An arginine on one of the target's helices reaches between the two chains of this antibody Fv. It forms a salt bridge with each, while a tyrosine and an isoleucine from the heavy chain lie against it. The target is an ArnR1-like winged helix-turn-helix domain-containing protein from unclassified Candidatus Bathyarchaeota. All structures and effects on binding described here are predicted, not measured in a laboratory.

Target sequence: MRPRRRSRLEILYLILKSCEKGASKTQITYDARINFRISMQYLNLLEERNLVQTQQVGDRSIYKLTEKGSLLLHHLEEAVKLLQADGIPLPGGASTEG

Starting Fv: VH: EVQLVQSGAEVKKPGASVKVSCKASGYTSIHSEDHWVRQAPGQGLEWIGGIYAHYGEPIYRRKFQGRVTMTADTSTSTVYMELSSLRSEDTAVYYCARSRHLAAAYWGQGTLVTVSS VL: DVQVTQSPSSLSASVGDRVTITCRSSQSSSDPLFENALSWYLHKPGKAPQLLIYEASNRASGVPDRFSGSGSGTDFTLTISSLQPEDFATYYCMQLGEDPDTFGQGTKVEIK

Folding the sequences together gives this model.
Amino acid sequence: MRPRRRSRLEILYLILKSCEKGASKTQITYDARINFRISMQYLNLLEERNLVQTQQVGDRSIYKLTEKGSLLLHHLEEAVKLLQADGIPLPGGASTEG
Amino acid sequence: EVQLVQSGAEVKKPGASVKVSCKASGYTSIHSEDHWVRQAPGQGLEWIGGIYAHYGEPIYRRKFQGRVTMTADTSTSTVYMELSSLRSEDTAVYYCARSRHLAAAYWGQGTLVTVSS
Amino acid sequence: DVQVTQSPSSLSASVGDRVTITCRSSQSSSDPLFENALSWYLHKPGKAPQLLIYEASNRASGVPDRFSGSGSGTDFTLTISSLQPEDFATYYCMQLGEDPDTFGQGTKVEIK
Repeated sequence: MRPRRRSRLEILYLILKSCEKGASKTQITYDARINFRISMQYLNLLEERNLVQTQQVGDRSIYKLTEKGSLLLHHLEEAVKLLQADGIPLPGGASTEG
Repeated sequence: EVQLVQSGAEVKKPGASVKVSCKASGYTSIHSEDHWVRQAPGQGLEWIGGIYAHYGEPIYRRKFQGRVTMTADTSTSTVYMELSSLRSEDTAVYYCARSRHLAAAYWGQGTLVTVSS
Repeated sequence: DVQVTQSPSSLSASVGDRVTITCRSSQSSSDPLFENALSWYLHKPGKAPQLLIYEASNRASGVPDRFSGSGSGTDFTLTISSLQPEDFATYYCMQLGEDPDTFGQGTKVEIK
């Protein structure tokens, strides 16, 4: 049994949001509701496009937004606000607060 | 440029095991998957499995589950594939490949494994 | 398990011909990351496979612009706009997925 399919953009948004203050792989997996293989593929993509950077702290990887990643997250959040203010439903449980 | 160099050809008897190595050089992400792919004579390419070397997390095609073990040694930038209980139909060229952009972008030169009595 | 079927299994063509190869998956991935995670490879005997197209439509570095890919979800196409002598080879698609990565059975492109 599979949950309702989320858009790639929704999952990317959740990963970027998770990384805003720095996140472990475990936190990203939890926040975006994805498994290990999927998280590796998304993180590989995000690093390649210079949206996320990886910092080793001991034997753990911490993921932070780059300047470009922060800009993308800002634009995504602005888009969400505009669509929800118009009453247009958004994919994947993303929401704004009044 | 990423380069993948594999261990040399092997001849094995049925029931034995083979362990093929794949050493990487050049820049790669710790999130890259290393794939193992084979081609038997007269056949197409067959994906066997993959591993995330940094984490030591393998993923195997169901057909090979129980016969294949993939491991990594990050200190030498080397991944390994071991296939046990060999049969004649396991005779093939075995390739390692490293992912980039959700594809097998970099390929080793191949390792011929021959299984014969 | 996902099945990936290429069409045709083989074809004969002349230099300069337009060639189209299709790849069809038996089902869509449940994660949208994998919807376009389809890659195309060229393989010649005695050589390692060579990546041509990644993520359905992006040419790999150094691949001539006569190669193009399209499609999403379950149906994908590789097009060679003007076949060259070096393009006679076997072509494979591979779908990366959460259930095992799968190669198509291959398409042999032969000189007419």

Binder residues carry H: for the heavy chain or L: for the light chain, and target residues have no prefix. Numbering runs sequentially along each chain rather than following an antibody scheme. Each step mutates the parent sequence, the best design so far, and only improvements are carried forward.

## Step 1: H:His31

H:p.His31Ser shrinks a CDR-H1 histidine that lies against Met40, Leu43, Asn44 and Tyr63 and hydrogen-bonds to Glu47 and Tyr63. Compared with the starting design, the mutant shows a large gain in predicted affinity and becomes the parent sequence.

Serine leaves Met40 but keeps both hydrogen bonds and still touches Leu43 and Asn44. Nearby, H:Ser29 gains a bond to Asn44, and H:Ile30 settles against Thr54 and Tyr63. The smaller side chain probably lets the whole loop seat better.

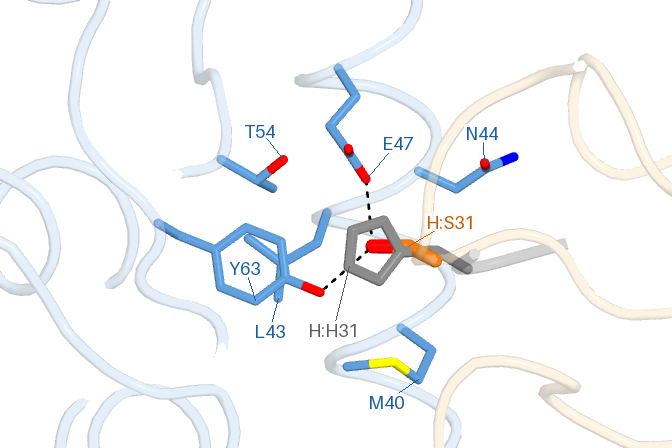
H:p.His31Ser near Met40, Leu43, Asn44, Glu47 and Tyr63, with the old side chain gray, the new one orange and target residues blue. These views use one predicted model apiece and draw its polar contacts as dashes; some don't hold up in repeat predictions, and the text doesn't count them.

## Step 2: H:Ser29

H:p.Ser29Phe replaces the serine now bonded to Asn44. Introduced into this binder, it has essentially no effect on predicted binding. The ring rests against Glu47 and Glu48, and that contact may roughly repay the lost hydrogen bond.

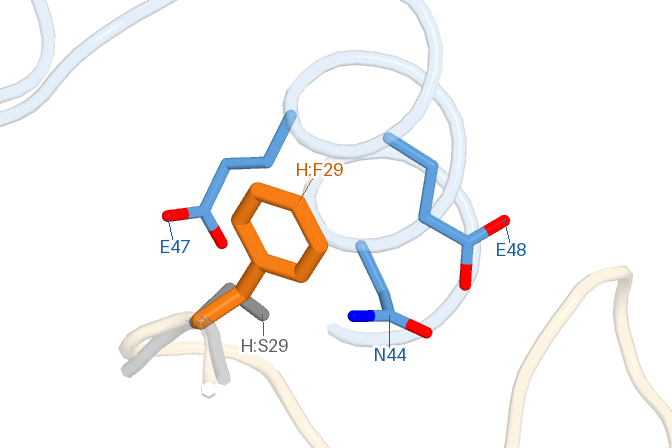
H:p.Ser29Phe beside Asn44, Glu47 and Glu48.

## Step 3: H:Ser29 and H:Ser31

H:p.Ser29Thr/H:p.Ser31Trp changes the same Asn44 partner along with the serine bonded to Glu47 and Tyr63. Against the parent sequence, this variant loses heavily on predicted affinity.

Threonine only grazes Glu47. Tryptophan touches Glu47 and Tyr63 without bonding to either, and H:Ser32 loses its hydrogen bond to Asn44. Crowding at H:31 would fit step 1, though neither mutation is tested alone.

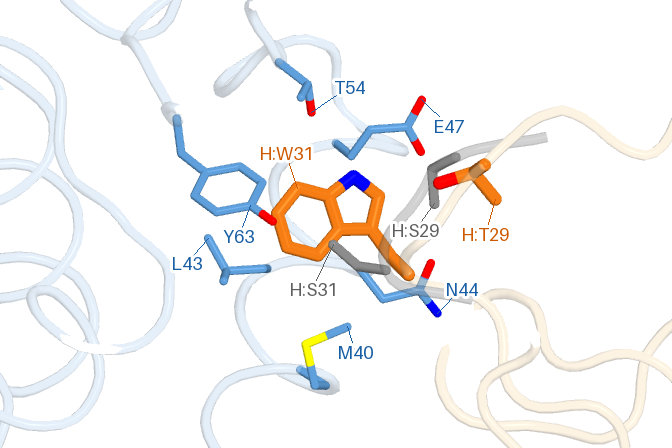
H:p.Ser29Thr/H:p.Ser31Trp with Asn44, Glu47, Thr54 and Tyr63.

## Step 4: H:Leu102

In CDR-H3, H:p.Leu102Tyr replaces a leucine seated against Gln41 and Leu45. Predicted binding goes down sharply. Tyrosine keeps both contacts and adds a hydrogen bond to Arg8, while L:Glu35 loses its salt bridge to Arg5. A longer, more polar ring may fit this spot poorly despite the added bond.

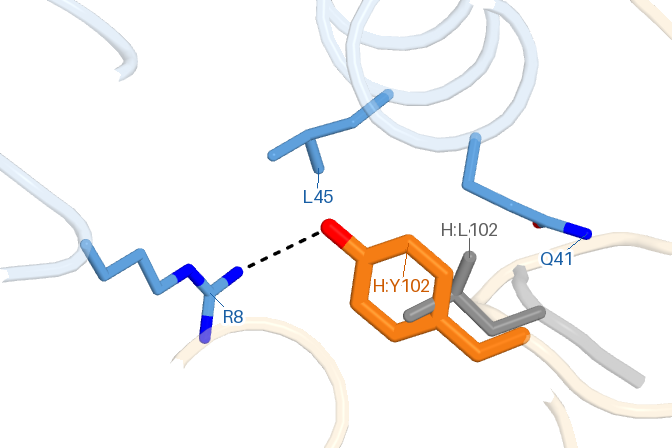
H:p.Leu102Tyr among Arg8, Gln41 and Leu45.

## Step 5: L:Ser30 and L:Glu98

L:p.Ser30Phe/L:p.Glu98Phe alters a CDR-L1 serine that skims Arg5 and a CDR-L3 glutamate that hydrogen-bonds to Asn35 and leans on Ile38. The pair is predicted to be unfavorable for binding. Neither ring makes more than glancing contact with those residues, so the likely cost is giving up the glutamate's interactions for little in return.

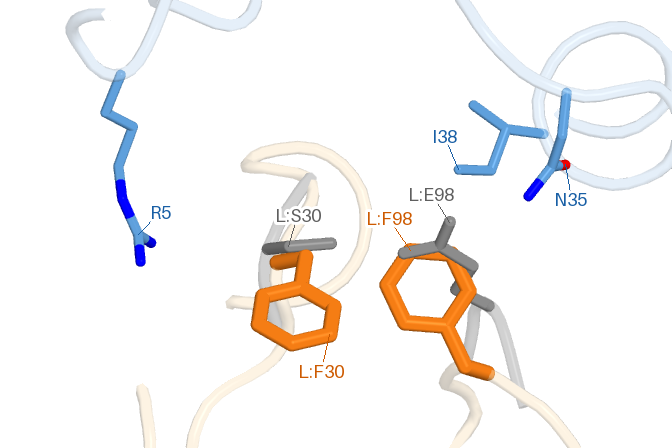
L:p.Ser30Phe/L:p.Glu98Phe with Arg5, Asn35 and Ile38.

## Step 6: H:His101

H:p.His101Tyr changes a CDR-H3 residue whose backbone hydrogen-bonds to Glu48. It keeps predicted affinity at about the level of the parent sequence. The bond survives, as a main-chain interaction can, and the ring's added contact with Glu48 appears to be worth little.

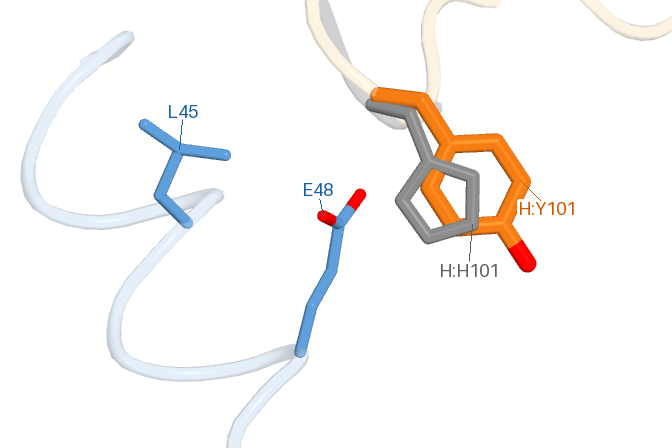
H:p.His101Tyr beside Leu45 and Glu48.

## Step 7: H:Ser29 and L:Pro100

H:p.Ser29Phe/L:p.Pro100Tyr replaces the serine bonded to Asn44 and a CDR-L3 proline at the fringe of Arg37. Compared with the parent sequence, this binder shows a gain in predicted affinity, and both mutations are carried forward.

Phenylalanine again lies against Glu47 and Glu48, while tyrosine scarcely reaches Arg37. Since the phenylalanine alone is neutral in step 2, the gain seems to need the light-chain mutation, by itself or in combination. The contacts do not explain why.

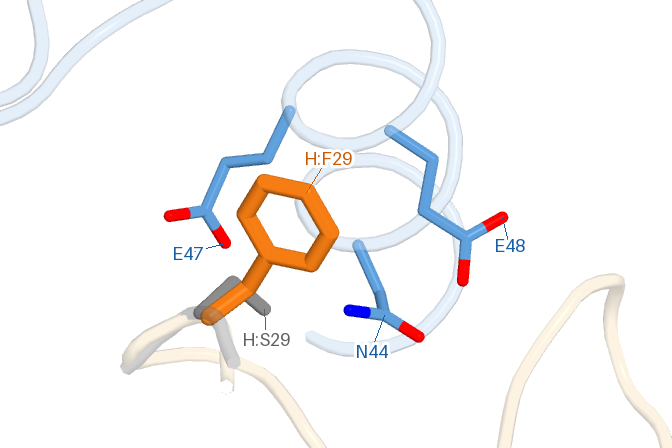
H:p.Ser29Phe with Asn44, Glu47 and Glu48.

## Step 8: H:Ser32

H:p.Ser32Ala removes the hydroxyl from a CDR-H1 residue that hydrogen-bonds to Asn44. In this binder, it has no appreciable effect on modelled binding. Alanine bonds to Asn44 through its backbone, which probably makes the hydroxyl dispensable.

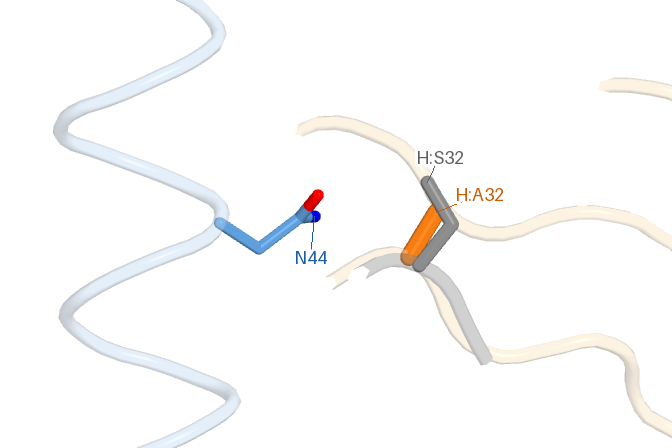
H:p.Ser32Ala next to Asn44.

## Step 9: H:His101

H:p.His101Asn puts a small amide in place of the histidine whose main chain holds Glu48. The variant ties with the parent sequence on predicted affinity. Asparagine retains that bond and adds one to Arg49, perhaps gaining no more than it costs to strip water from both partners.

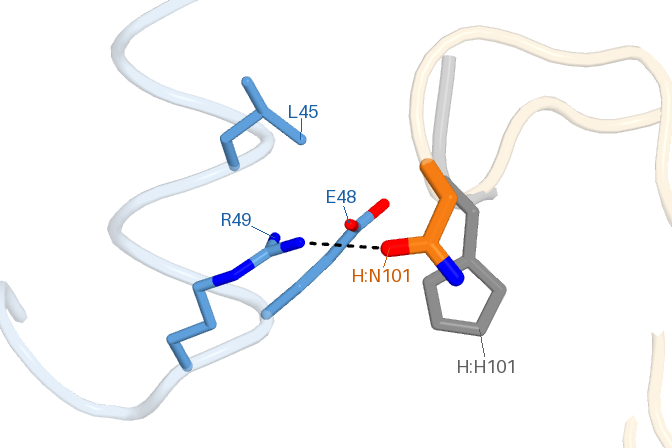
H:p.His101Asn near Leu45, Glu48 and Arg49.

## Step 10: H:Tyr55

H:p.Tyr55Asn removes a CDR-H2 ring that lies against Lys25 and Met40 and hydrogen-bonds to Tyr63. Computed binding goes down.

Asparagine only brushes Lys25 and Met40, and Tyr63 loses its bonds to both this position and H:Ser31, although that serine gains bonds to Asn44. The patch seems to need tyrosine's reach, with a ring to cover the methionine and a hydroxyl at the far end.

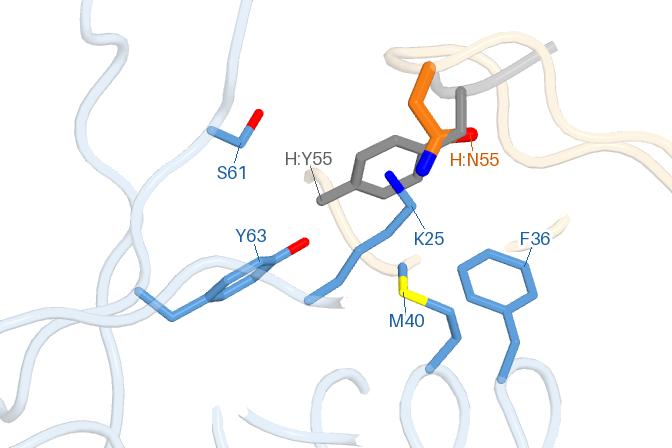
H:p.Tyr55Asn facing Lys25, Phe36, Met40 and Tyr63.

## Step 11: L:Ser30

L:p.Ser30Glu adds a negative charge where the CDR-L1 backbone now hydrogen-bonds to Arg5. The mutation is predicted to be neutral for binding. The backbone bond persists and no salt bridge appears, so the carboxylate seems to go unused despite the nearby arginine.

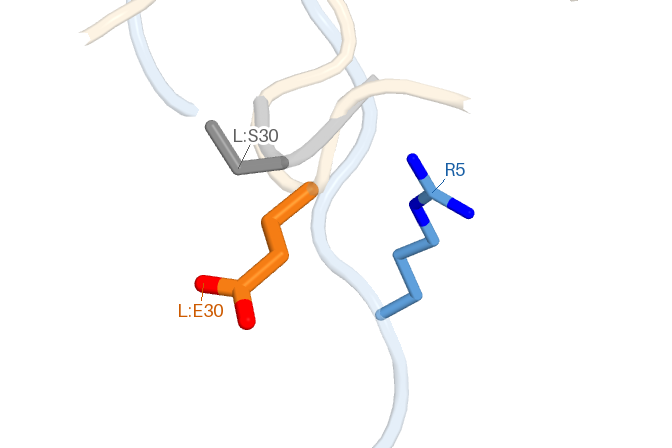
L:p.Ser30Glu next to Arg5.

## Step 12: H:Ser31 and H:His101

H:p.Ser31Leu/H:p.His101Lys changes the serine bonded to Glu47 and Tyr63 and the histidine whose backbone meets Glu48. Relative to the parent sequence, the pair greatly lowers predicted affinity.

Lysine preserves the Glu48 bond. Leucine spreads onto Met40, Glu47 and Tyr63 but cannot make the hydroxyl's hydrogen bonds, and the bonds from H:Ser32 to Asn44 and H:Glu33 to Gln41 also disappear. Given the tolerance of H:101 so far, leucine is the likelier cause, though lysine may contribute.

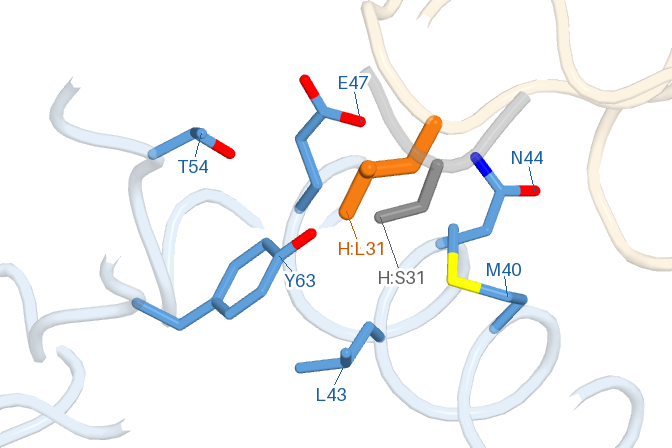
H:p.Ser31Leu among Met40, Leu43, Asn44, Glu47 and Tyr63.

## Step 13: H:Ser32 and L:Asp101

H:p.Ser32Ala/L:p.Asp101Ser alters the serine bonded to Asn44 and the CDR-L3 aspartate salt-bridged to Arg37. Compared with the parent sequence, this binder shows no real change in predicted affinity. Alanine again uses its backbone, and the new serine hydrogen-bonds to Arg37. A neutral partner may suffice because H:Glu33 still supplies a countercharge.

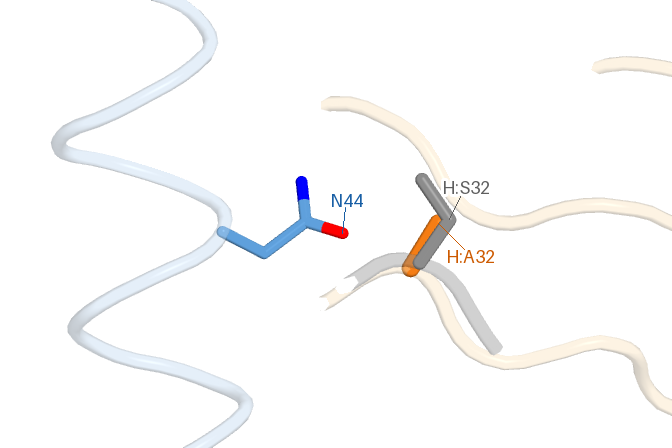
H:p.Ser32Ala beside Asn44.

## Step 14: H:Phe29

H:p.Phe29Asn takes away the ring lying against Glu47 and Glu48. Introduced here, it leaves predicted binding about the same. Asparagine keeps only the Glu47 contact, which suggests, as step 2 does, that the ring itself adds little.

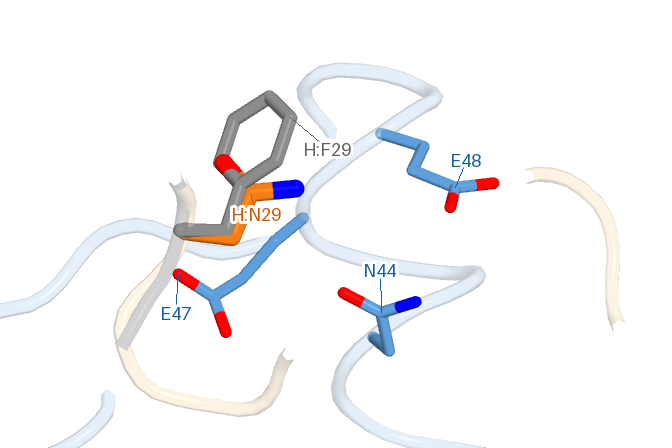
H:p.Phe29Asn near Asn44, Glu47 and Glu48.

## Step 15: H:His101 and L:Tyr100

H:p.His101Asn/L:p.Tyr100Val replaces the histidine at Glu48 and the tyrosine that just reaches Arg37. Against the parent sequence, the variant ties on computed affinity. Asparagine again adds a bond to Arg49, and valine stays at the margin of Arg37. The gain in step 7 may therefore owe more to losing proline, with its constrained backbone, than to adding tyrosine.

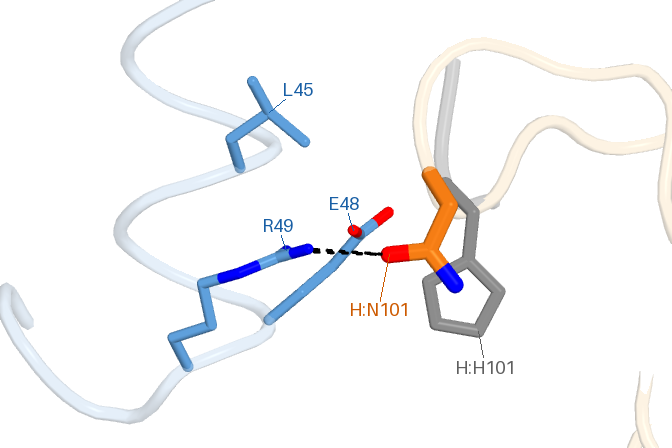
H:p.His101Asn with Leu45, Glu48 and Arg49.

## Step 16: H:Ser31 and H:His54

H:p.Ser31His/H:p.His54Gln restores histidine in place of the serine bonded to Glu47 and Tyr63, and changes a CDR-H2 histidine bonded to Ser61. Predicted binding goes down steeply.

H:His31 makes extensive contacts, including hydrogen bonds to Leu43, Asn44 and Glu47, but the Tyr63 bond is lost, as is the one from H:Ser32 to Asn44. Glutamine gives up the Ser61 bond. Step 1 suggests that the reversion accounts for much of the drop, leaving the glutamine's share unknown.

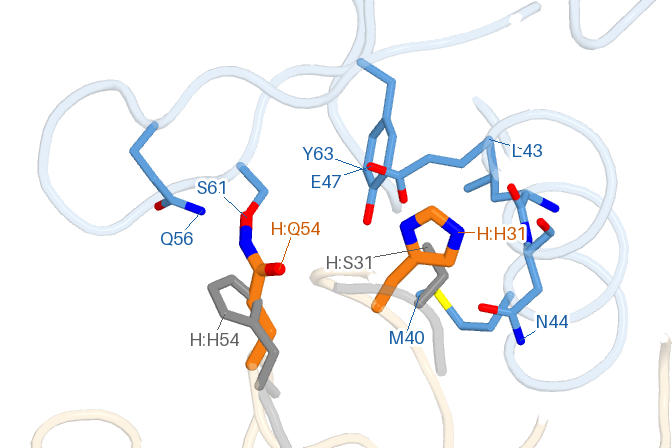
H:p.Ser31His/H:p.His54Gln with Leu43, Asn44, Glu47, Gln56, Ser61 and Tyr63.

## Step 17: H:Leu102 and L:Asp99

H:p.Leu102His/L:p.Asp99Tyr swaps the leucine on Gln41 and Leu45 and a CDR-L3 aspartate in slight contact with Arg37. Together they are unfavorable for modelled binding.

Histidine bonds to the Gln41 backbone but leaves Leu45, tyrosine hardly engages Asn35 or Arg37, and L:Glu55 loses its salt bridge to Arg8. A preference for an aliphatic side chain at H:102 would fit both this result and step 4, although the two mutations here are not separated.

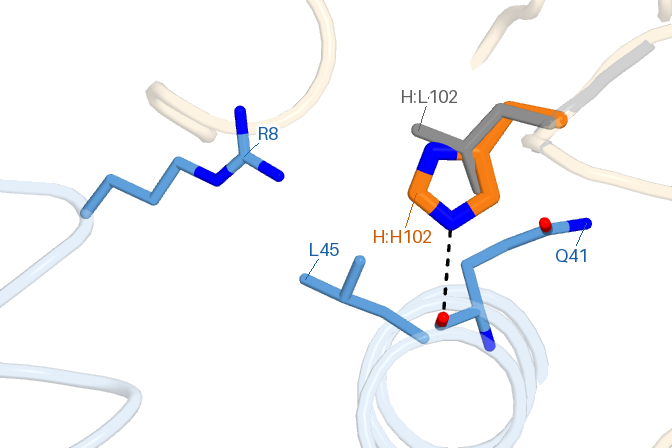
H:p.Leu102His among Arg8, Gln41 and Leu45.

## Step 18: H:Phe29

H:p.Phe29His exchanges the ring against Glu47 and Glu48 for a smaller, polar one. Predicted affinity stays at the baseline set by the parent sequence. Histidine touches both glutamates, consistent with a position that accepts varied chemistry.

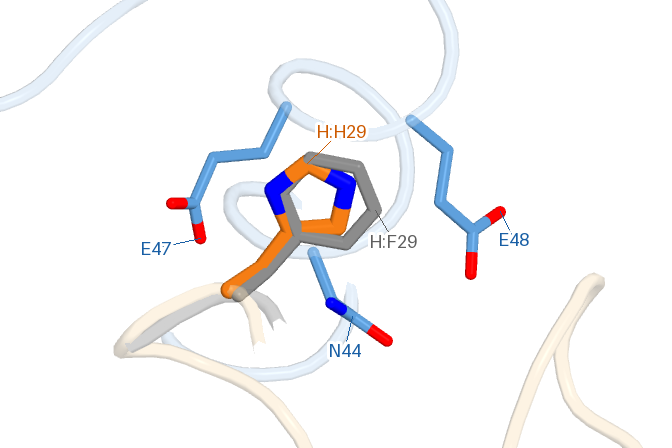
H:p.Phe29His beside Asn44, Glu47 and Glu48.

## What the target wants

The best design is the one from step 7, carrying H:p.Ser29Phe/H:p.His31Ser/L:p.Pro100Tyr. It is predicted to bind far better than the starting Fv, and its interface is modelled with confidence.

Final Fv: VH: EVQLVQSGAEVKKPGASVKVSCKASGYTFISSEDHWVRQAPGQGLEWIGGIYAHYGEPIYRRKFQGRVTMTADTSTSTVYMELSSLRSEDTAVYYCARSRHLAAAYWGQGTLVTVSS VL: DVQVTQSPSSLSASVGDRVTITCRSSQSSSDPLFENALSWYLHKPGKAPQLLIYEASNRASGVPDRFSGSGSGTDFTLTISSLQPEDFATYYCMQLGEDYDTFGQGTKVEIK

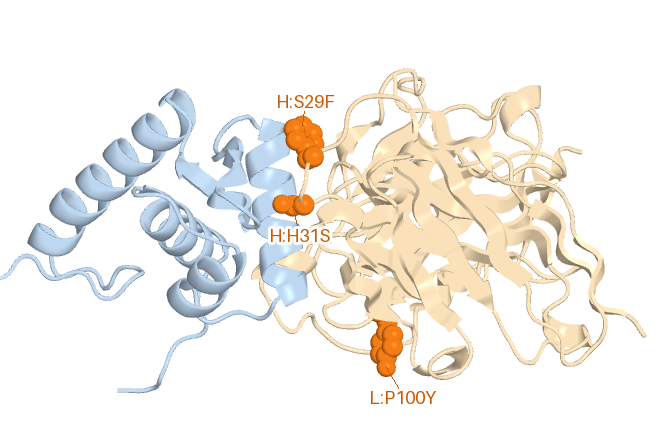
The whole final complex, with the target pale blue, the binder pale orange and the side chains that differ from the start as orange spheres.

Most clearly, the predictions favor serine at H:31, small enough to sit by Leu43 and Asn44 while bonding to Glu47 and Tyr63. Every design with histidine, leucine or tryptophan there fares far worse. They also favor leucine at H:102, against Gln41 and Leu45, and tyrosine at H:55, spanning Lys25, Met40 and Tyr63. Glutamate at L:98 looks worth keeping for Asn35 and Ile38, on the weaker evidence of a double mutation.

Arg37 is held by H:Glu33, H:Tyr52, H:Ile59, the L:Gly97 backbone and L:Asp101, where serine also serves. CDR-L1 covers Ile38, Tyr42 and the target's N-terminal end through L:Asp31 to L:Phe34. Apart from L:Asp101, these binder residues are never mutated, so their importance is inferred from the modelled structure alone.

There is latitude at H:29, H:32, H:101 and L:30, the last three of which can bond through their backbones, and L:100 appears to accept tyrosine or valine in place of proline. The predictions argue against bulk at H:31, polar rings at H:102 and a short side chain at H:55. Extra contacts at one position are a poor bargain when they come at the expense of the surrounding hydrogen bonds and salt bridges.